# Designing a minibinder against a DUF4174 protein

The target is a DUF4174 domain-containing protein from the cyanobacterial order Nostocales, and the binder is an 86-residue miniprotein.

Target sequence: MASNLNSYQWKNRLLLVFAPSENSADYQRQMQLLKGQEAGFPERDLLLIEVFTKGSSRAAGKTIDEADVARIRRQFNIDPQEFQTVLVGKDGRSKRRDQNPVQAEVIFQEIDAMPMRQREMQIRS

Starting binder sequence: MEFSRNVDVEALSPEERRELKRRLVEEARKELNANGVAVTEAELDAFWDVAEEKYGANTAKNLFHQMALGVIKPKGRSLLDLLEEQ

Structure prediction before any mutation:
Amino acid sequence: MASNLNSYQWKNRLLLVFAPSENSADYQRQMQLLKGQEAGFPERDLLLIEVFTKGSSRAAGKTIDEADVARIRRQFNIDPQEFQTVLVGKDGRSKRRDQNPVQAEVIFQEIDAMPMRQREMQIRS
Amino acid sequence: MEFSRNVDVEALSPEERRELKRRLVEEARKELNANGVAVTEAELDAFWDVAEEKYGANTAKNLFHQMALGVIKPKGRSLLDLLEEQ
Repeated sequence: MASNLNSYQWKNRLLLVFAPSENSADYQRQMQLLKGQEAGFPERDLLLIEVFTKGSSRAAGKTIDEADVARIRRQFNIDPQEFQTVLVGKDGRSKRRDQNPVQAEVIFQEIDAMPMRQREMQIRS
Repeated sequence: MEFSRNVDVEALSPEERRELKRRLVEEARKELNANGVAVTEAELDAFWDVAEEKYGANTAKNLFHQMALGVIKPKGRSLLDLLEEQ
């Protein structure tokens, strides 16, 4: 995978989840909030990117090497000790940031308001 | 268009890559012209090359695939207006 996420641009929306580790309470809560909402991800071309300060970071289930992880954290200006989610549109722009776990439905509503998403829904229907 | 979405341009032969680019550029031109953006195939071919040089071949392909699908709607009549926040 490209170190600056360029390969996803104009193809996928990204939900980046930054946490100190896989064991952090905020990360675990975030995963609980996404549970049961998995069908909404491919519908919106949305991928989950899990970025851990300690442990194995993953992009859509595939491991990200440490150099790429460091580059991603710098790109989004994320403190190693902090939990944050960042929603990135297909245009590569950050659309929202949340410092606490966020409901999947809130993320989906944000995506569904994007101009490109509205056009996708018109064409696909 | 789904096959174009998942194609890795770096894995294509030079001829396959040229044909993919030709197809996407023409389809993107058609969609843009239908929406009031008067661009030529040559202008879009150059725009692809710039995107490819700056961001890579797969990013350029992804952008042009989205333009060809008609999901990027320009606000104005120029190519520059095309990349407004989406």

The target's site has three parts: N6 to K11, including the aromatic loop residue W10; a charged patch of K90, D91, R93 and K95; and a helical surface bearing M116, R119, E120 and I123. All structures and outcomes here are computed predictions, untested by experiment.

## 1. K73W and Q86W

Binder loop residue K73 lies against the like-charged target R119. The terminal Q86 touches target W10 and forms backbone hydrogen bonds with D91 and M116. The variant is predicted to impair binding severely. No reliable binding pose emerges, perhaps because two tryptophans are too bulky here.

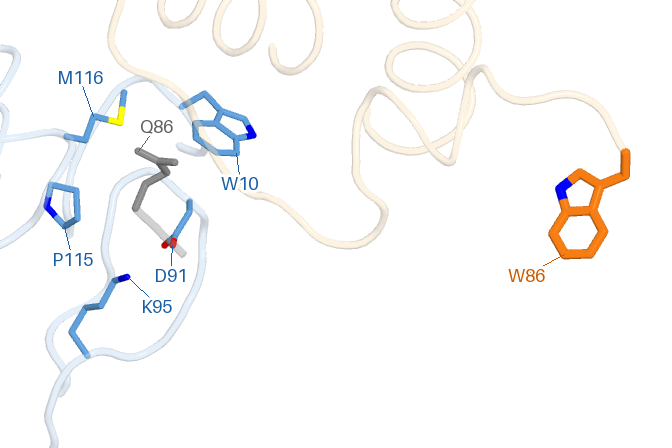
Q86W, overlaid on the earlier pose, with the old side chain gray, the new one orange and target residues including W10, D91 and M116 blue. These views use one predicted model apiece and draw its polar contacts as dashes; the text goes by what most predictions agree on, which may be fewer bonds.

## 2. R5D and Q66M

Binder loop residue R5 forms a salt bridge with target D45 and hydrogen-bonds to K11's backbone. Q66, in binder helix 3, hydrogen-bonds to target W10's backbone and touches W10 and M116. These edits are predicted to destabilize the complex. D5 only grazes K11, and M66 keeps just the W10 packing, so lost polar contacts may be responsible.

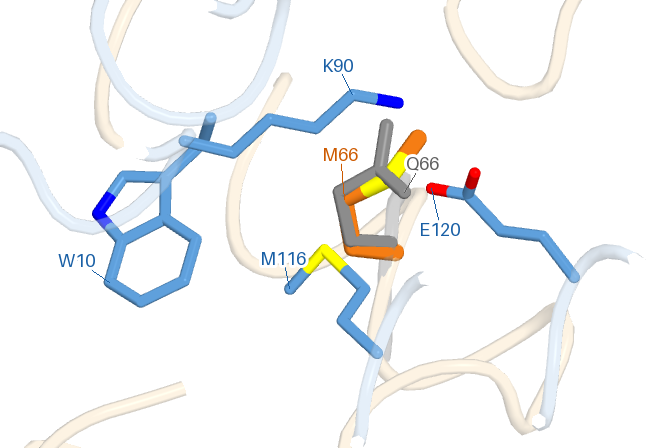
Q66M beside target W10, K90, M116 and E120.

## 3. N62H, L63E and E85L

In binder helix 3, N62 hydrogen-bonds to the target backbone at S7 and Q9, and L63 rests on W10. Binder loop residue E85 pairs with target K95. A large destabilization is predicted, with no dependable pose. Placing a charge against W10's ring is one plausible cost.

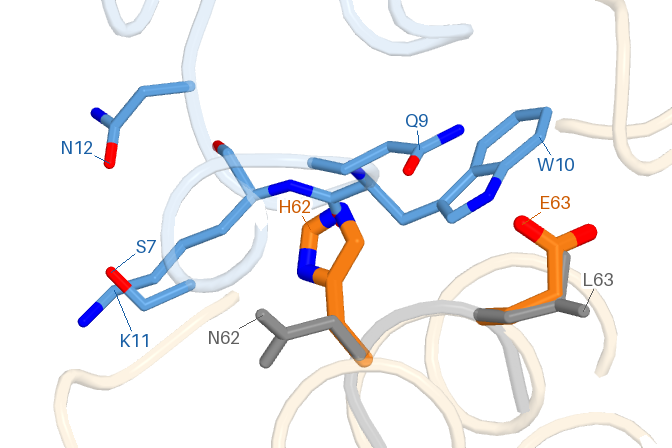
N62H and L63E, overlaid on the earlier pose, near target S7, Q9 and W10.

## 4. G70D, K73E and Q86L

The binder's G70 backbone hydrogen-bonds to target R119, which K73 also touches, while Q86 spans target W10, D91 and M116. This combination is predicted to impair binding greatly. Acidic residues might seem suited to R119, but the pose is too uncertain to show what goes amiss.

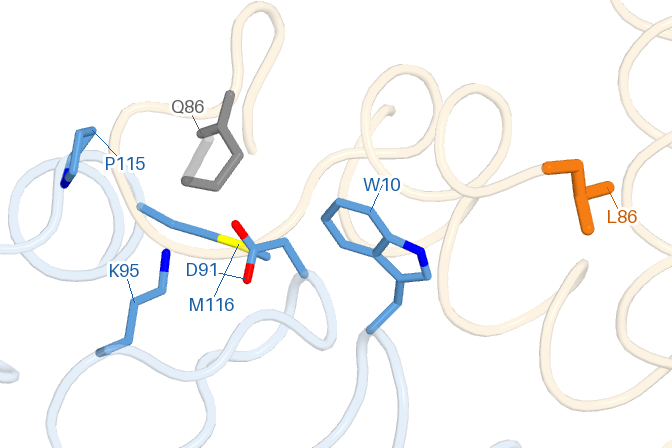
Q86L, overlaid on the earlier pose, near target W10, D91 and M116.

## 5. E84D, E85V and Q86D

In the binder's tail, E84 brushes target R93, E85 pairs with K95, and Q86 lies against D91. The edits are predicted to destabilize the complex strongly. No clear pose results; valine cannot form the salt bridge, and D86 may repel target D91.

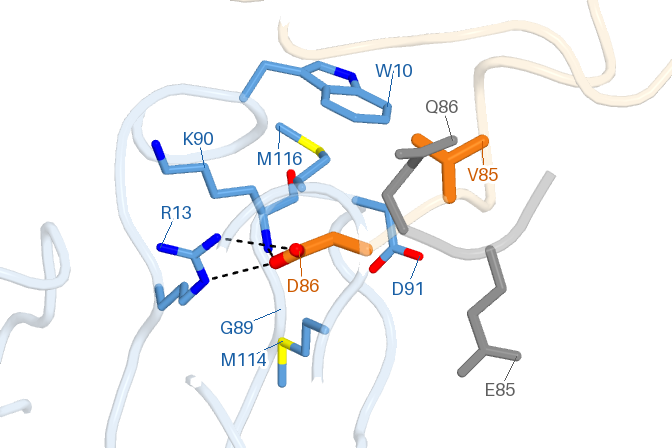
Q86D and E85V with target W10, K90, D91 and M116.

## 6. L83F and E85I

L83, in binder helix 4, contacts target W10, while E85 meets target R93 and K95. Binding is predicted to be badly impaired. The binder's placement is uncertain, but extra hydrophobic bulk may be a poor trade for a charge pair.

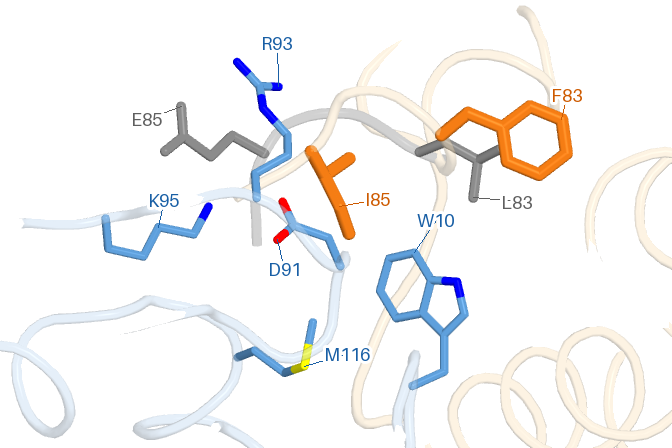
E85I and L83F with target W10, R93 and K95.

## 7. T59Y and Q66D

Binder T59 and Q66, both in helix 3, hydrogen-bond to the target backbone at N6 and W10, respectively. The prediction is a much less stable complex, without a trustworthy pose. Tyrosine may crowd the target, and aspartate may be costly to bury beside W10.

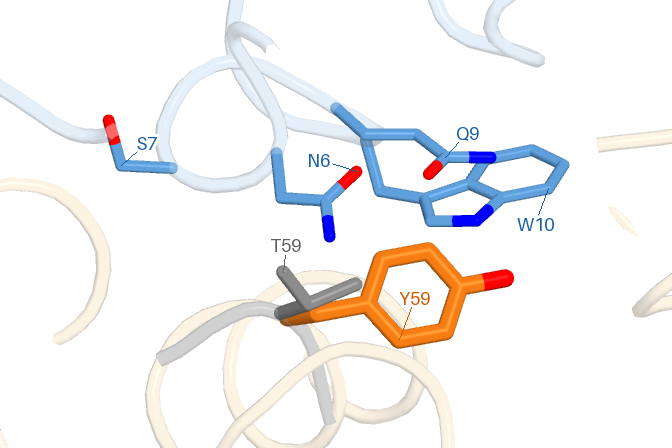
T59Y, overlaid on the earlier pose, near target N6, S7, Q9 and W10.

## 8. R5G, V71F and Q86R

Binder R5 pairs with target D45, loop residue V71 sits against target M116 and E120, and Q86 also reaches M116. Together the edits are predicted to impair binding sharply. With no settled pose, a lost salt bridge and crowding near M116 are only possibilities.

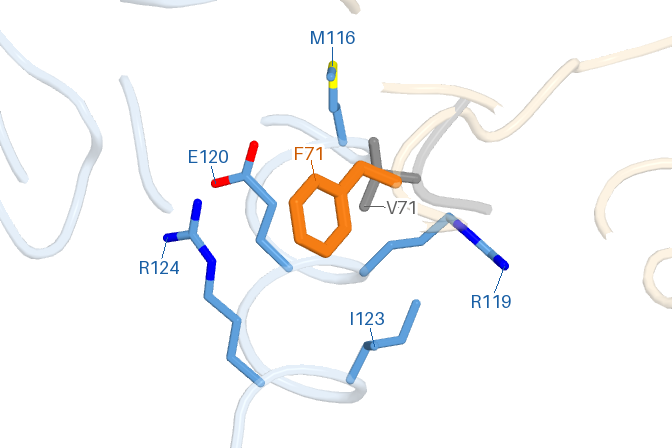
V71F beside target M116, R119, E120 and I123.

## 9. I72V and Q86M

Binder loop residues I72 and Q86 both touch target W10 and M116. The pair is predicted to destabilize the complex greatly. These are chemically modest edits, and there are no reliable contacts to explain so large an effect.

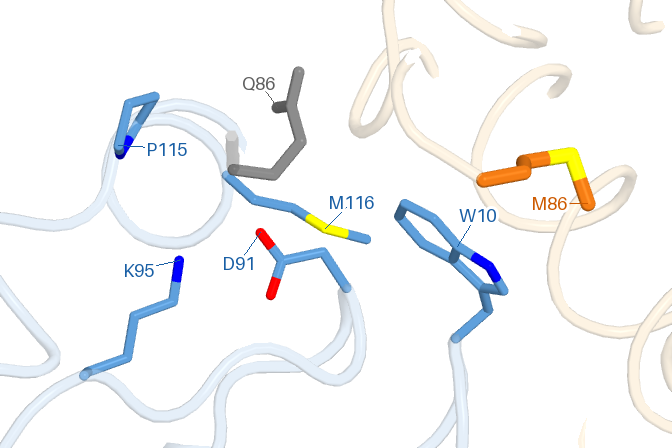
Q86M, overlaid on the earlier pose, near target W10, D91 and M116.

## 10. L63Q, L69E and G70D

Binder L63 leans on target W10, L69 grazes I123, and G70 bonds through its backbone to R119. Severely impaired binding is predicted, and the pose is unresolved. Glutamine may cover W10 less well, or the loop may need glycine's backbone freedom.

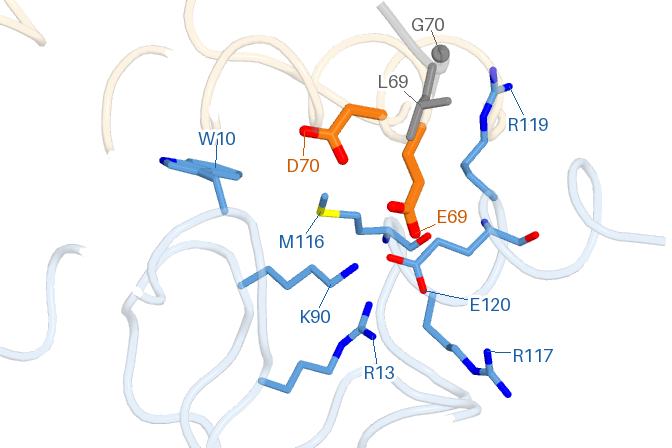
G70D and L69E, overlaid on the earlier pose, near target M116, R119 and E120.

## 11. L83I, E85Q and Q86M

Binder L83 and Q86 contact target W10, and E85 forms its salt bridge with target K95. This variant is predicted to destabilize the complex markedly. I83 and Q85 make no lasting contact, M86 retains only W10, and binder I72 leaves target M116. The tail appears to lose most of its grip.

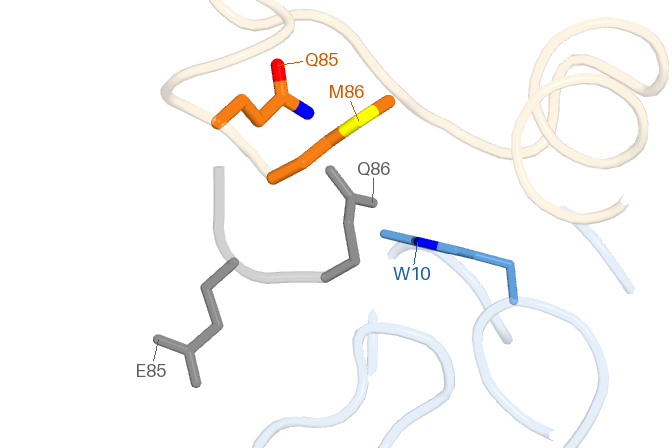
Q86M and E85Q near target W10, with the old binder overlaid on the new pose.

## 12. N62L, V71I and Q86Y

Binder N62 bonds to the backbone of target S7 and Q9, while V71 and Q86 share target M116. The edits are predicted to impair binding heavily. No convincing pose is found, though leucine's inability to make asparagine's side-chain hydrogen bonds probably contributes.

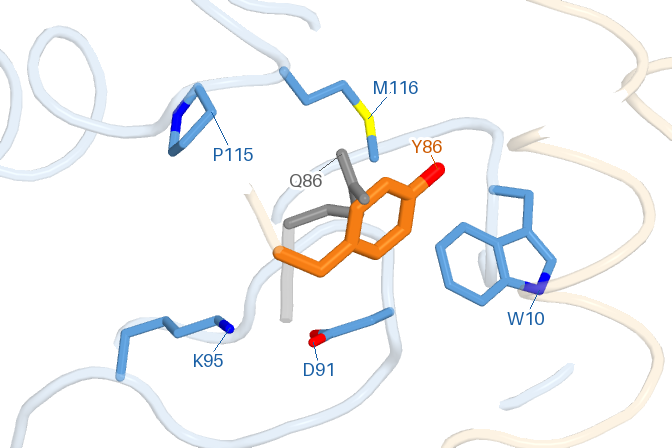
Q86Y beside target W10, D91 and M116.

## 13. T59A, Q66L and E85D

Binder T59 and Q66 hydrogen-bond to the backbone of target N6 and W10, and E85 pairs with target K95. Relative to the starting design, the variant is predicted to improve binding. It becomes the best design so far, and all three edits carry forward.

Those polar bonds disappear, but A59, L66 and D85 still touch target Q9, W10 and R93, respectively. Binder Y55 now lies against Q9 and W10, L83 trades W10 for a backbone hydrogen bond to R93, and I72 leaves M116. A better fit around Q9 and W10 may outweigh the losses, though no single edit can be credited.

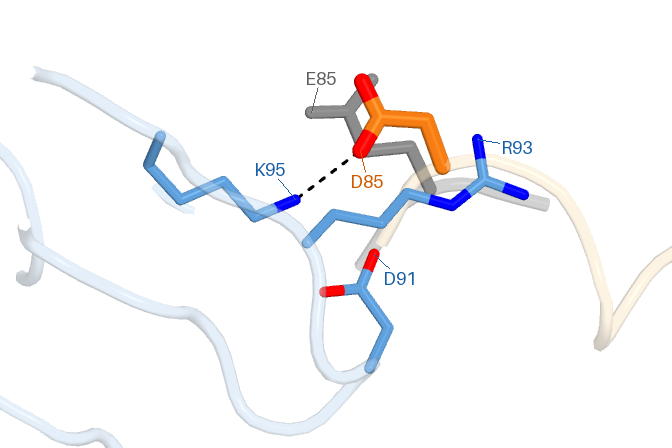
E85D beside target D91, R93 and K95.

## 14. Y55F and L69A

Y55, in binder helix 2, contacts target Q9 and W10 and makes a backbone hydrogen bond to target N6. Binder L69 skims target I123. The edits are predicted to stabilize the complex, and both join the best design so far.

F55 keeps the packing without the hydrogen bond, and A69 still skims I123. In this design, binder D85 forms salt bridges with target R93 and K95. Removing the hydroxyl may make the ring easier to bury, but the contacts do not reveal which edit helps.

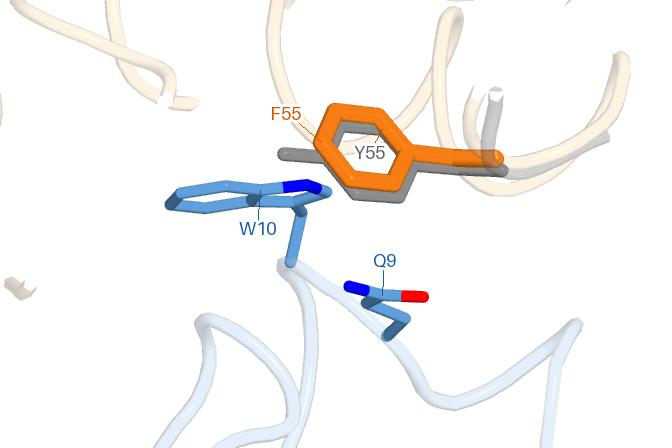
Y55F beside target Q9 and W10.

## 15. N62L, L83E and D85E

Binder N62 bonds to the backbone of target S7 and Q9, L83 now only brushes target R93, and D85 pairs with R93 and K95. Against the best design so far, binding is predicted to be greatly impaired. The pose is unreliable; as in variant 12, losing N62's hydrogen bonds is a likely factor.

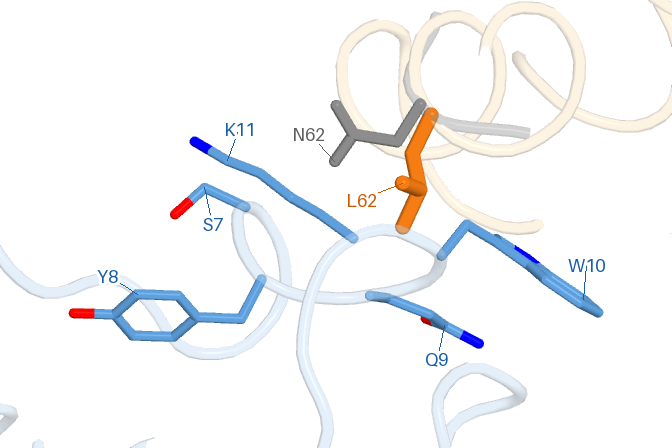
N62L, overlaid on the earlier pose, near target S7, Q9, W10 and K11.

## 16. L83E and D85Y

Binder L83 lightly touches target R93, and D85 bridges R93 and K95. This pair is predicted to destabilize the complex. E83 finds no steady partner, and Y85 merely grazes target W10, D91 and M116. Binder Q86 gains hydrogen bonds to K95 and M116 but loses its W10 packing and D91 bond. The missing salt bridges probably let the tail shift.

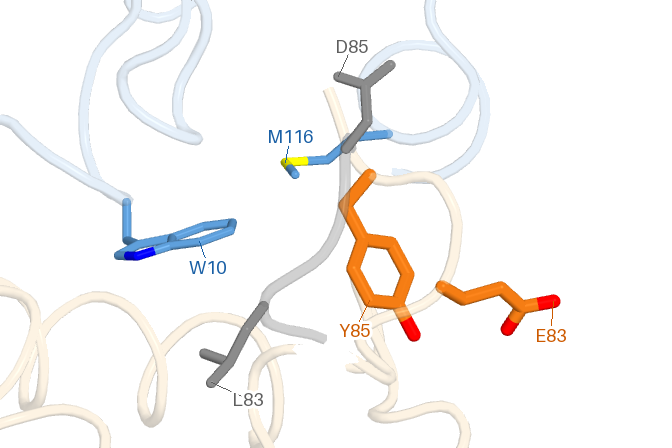
D85Y and L83E near target W10 and M116, with the old binder overlaid on the new pose.

## What the target wants

The best design overall is variant 14, carrying Y55F, T59A, Q66L, L69A and E85D. It is predicted to bind far better than the starting design, with a confidently modelled interface.

Final binder sequence: MEFSRNVDVEALSPEERRELKRRLVEEARKELNANGVAVTEAELDAFWDVAEEKFGANAAKNLFHLMAAGVIKPKGRSLLDLLEDQ

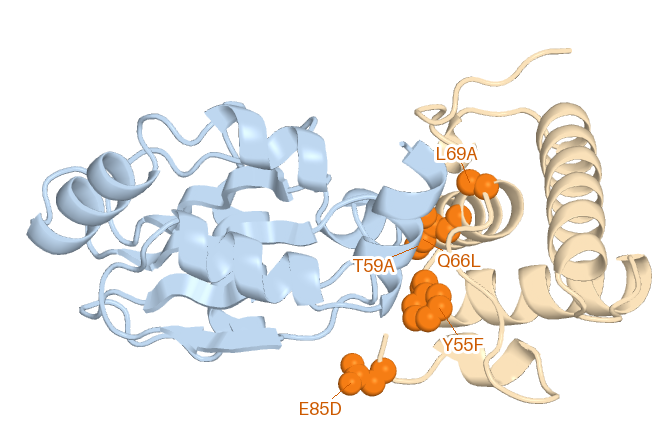
The final complex, with the target pale blue, the binder pale orange and side chains that differ from the start as orange spheres.

The predictions favor hydrophobic side chains around target W10, supplied by binder F55, L63 and L66, with a small A59 against target Q9. Polar anchors flank this cluster: binder N62 bonds to the target backbone, a short acidic D85 meets target R93 and K95, and Q86 spans target W10, D91 and M116. Binder G70 and a compact V71 engage target R119, M116 and E120.

The predictions disfavor replacing binder N62 or Q86, placing acids at 63, 66 or 70, enlarging V71, and removing the charge at 85. Every variant combines edits, so these preferences are inferred from patterns rather than isolated effects.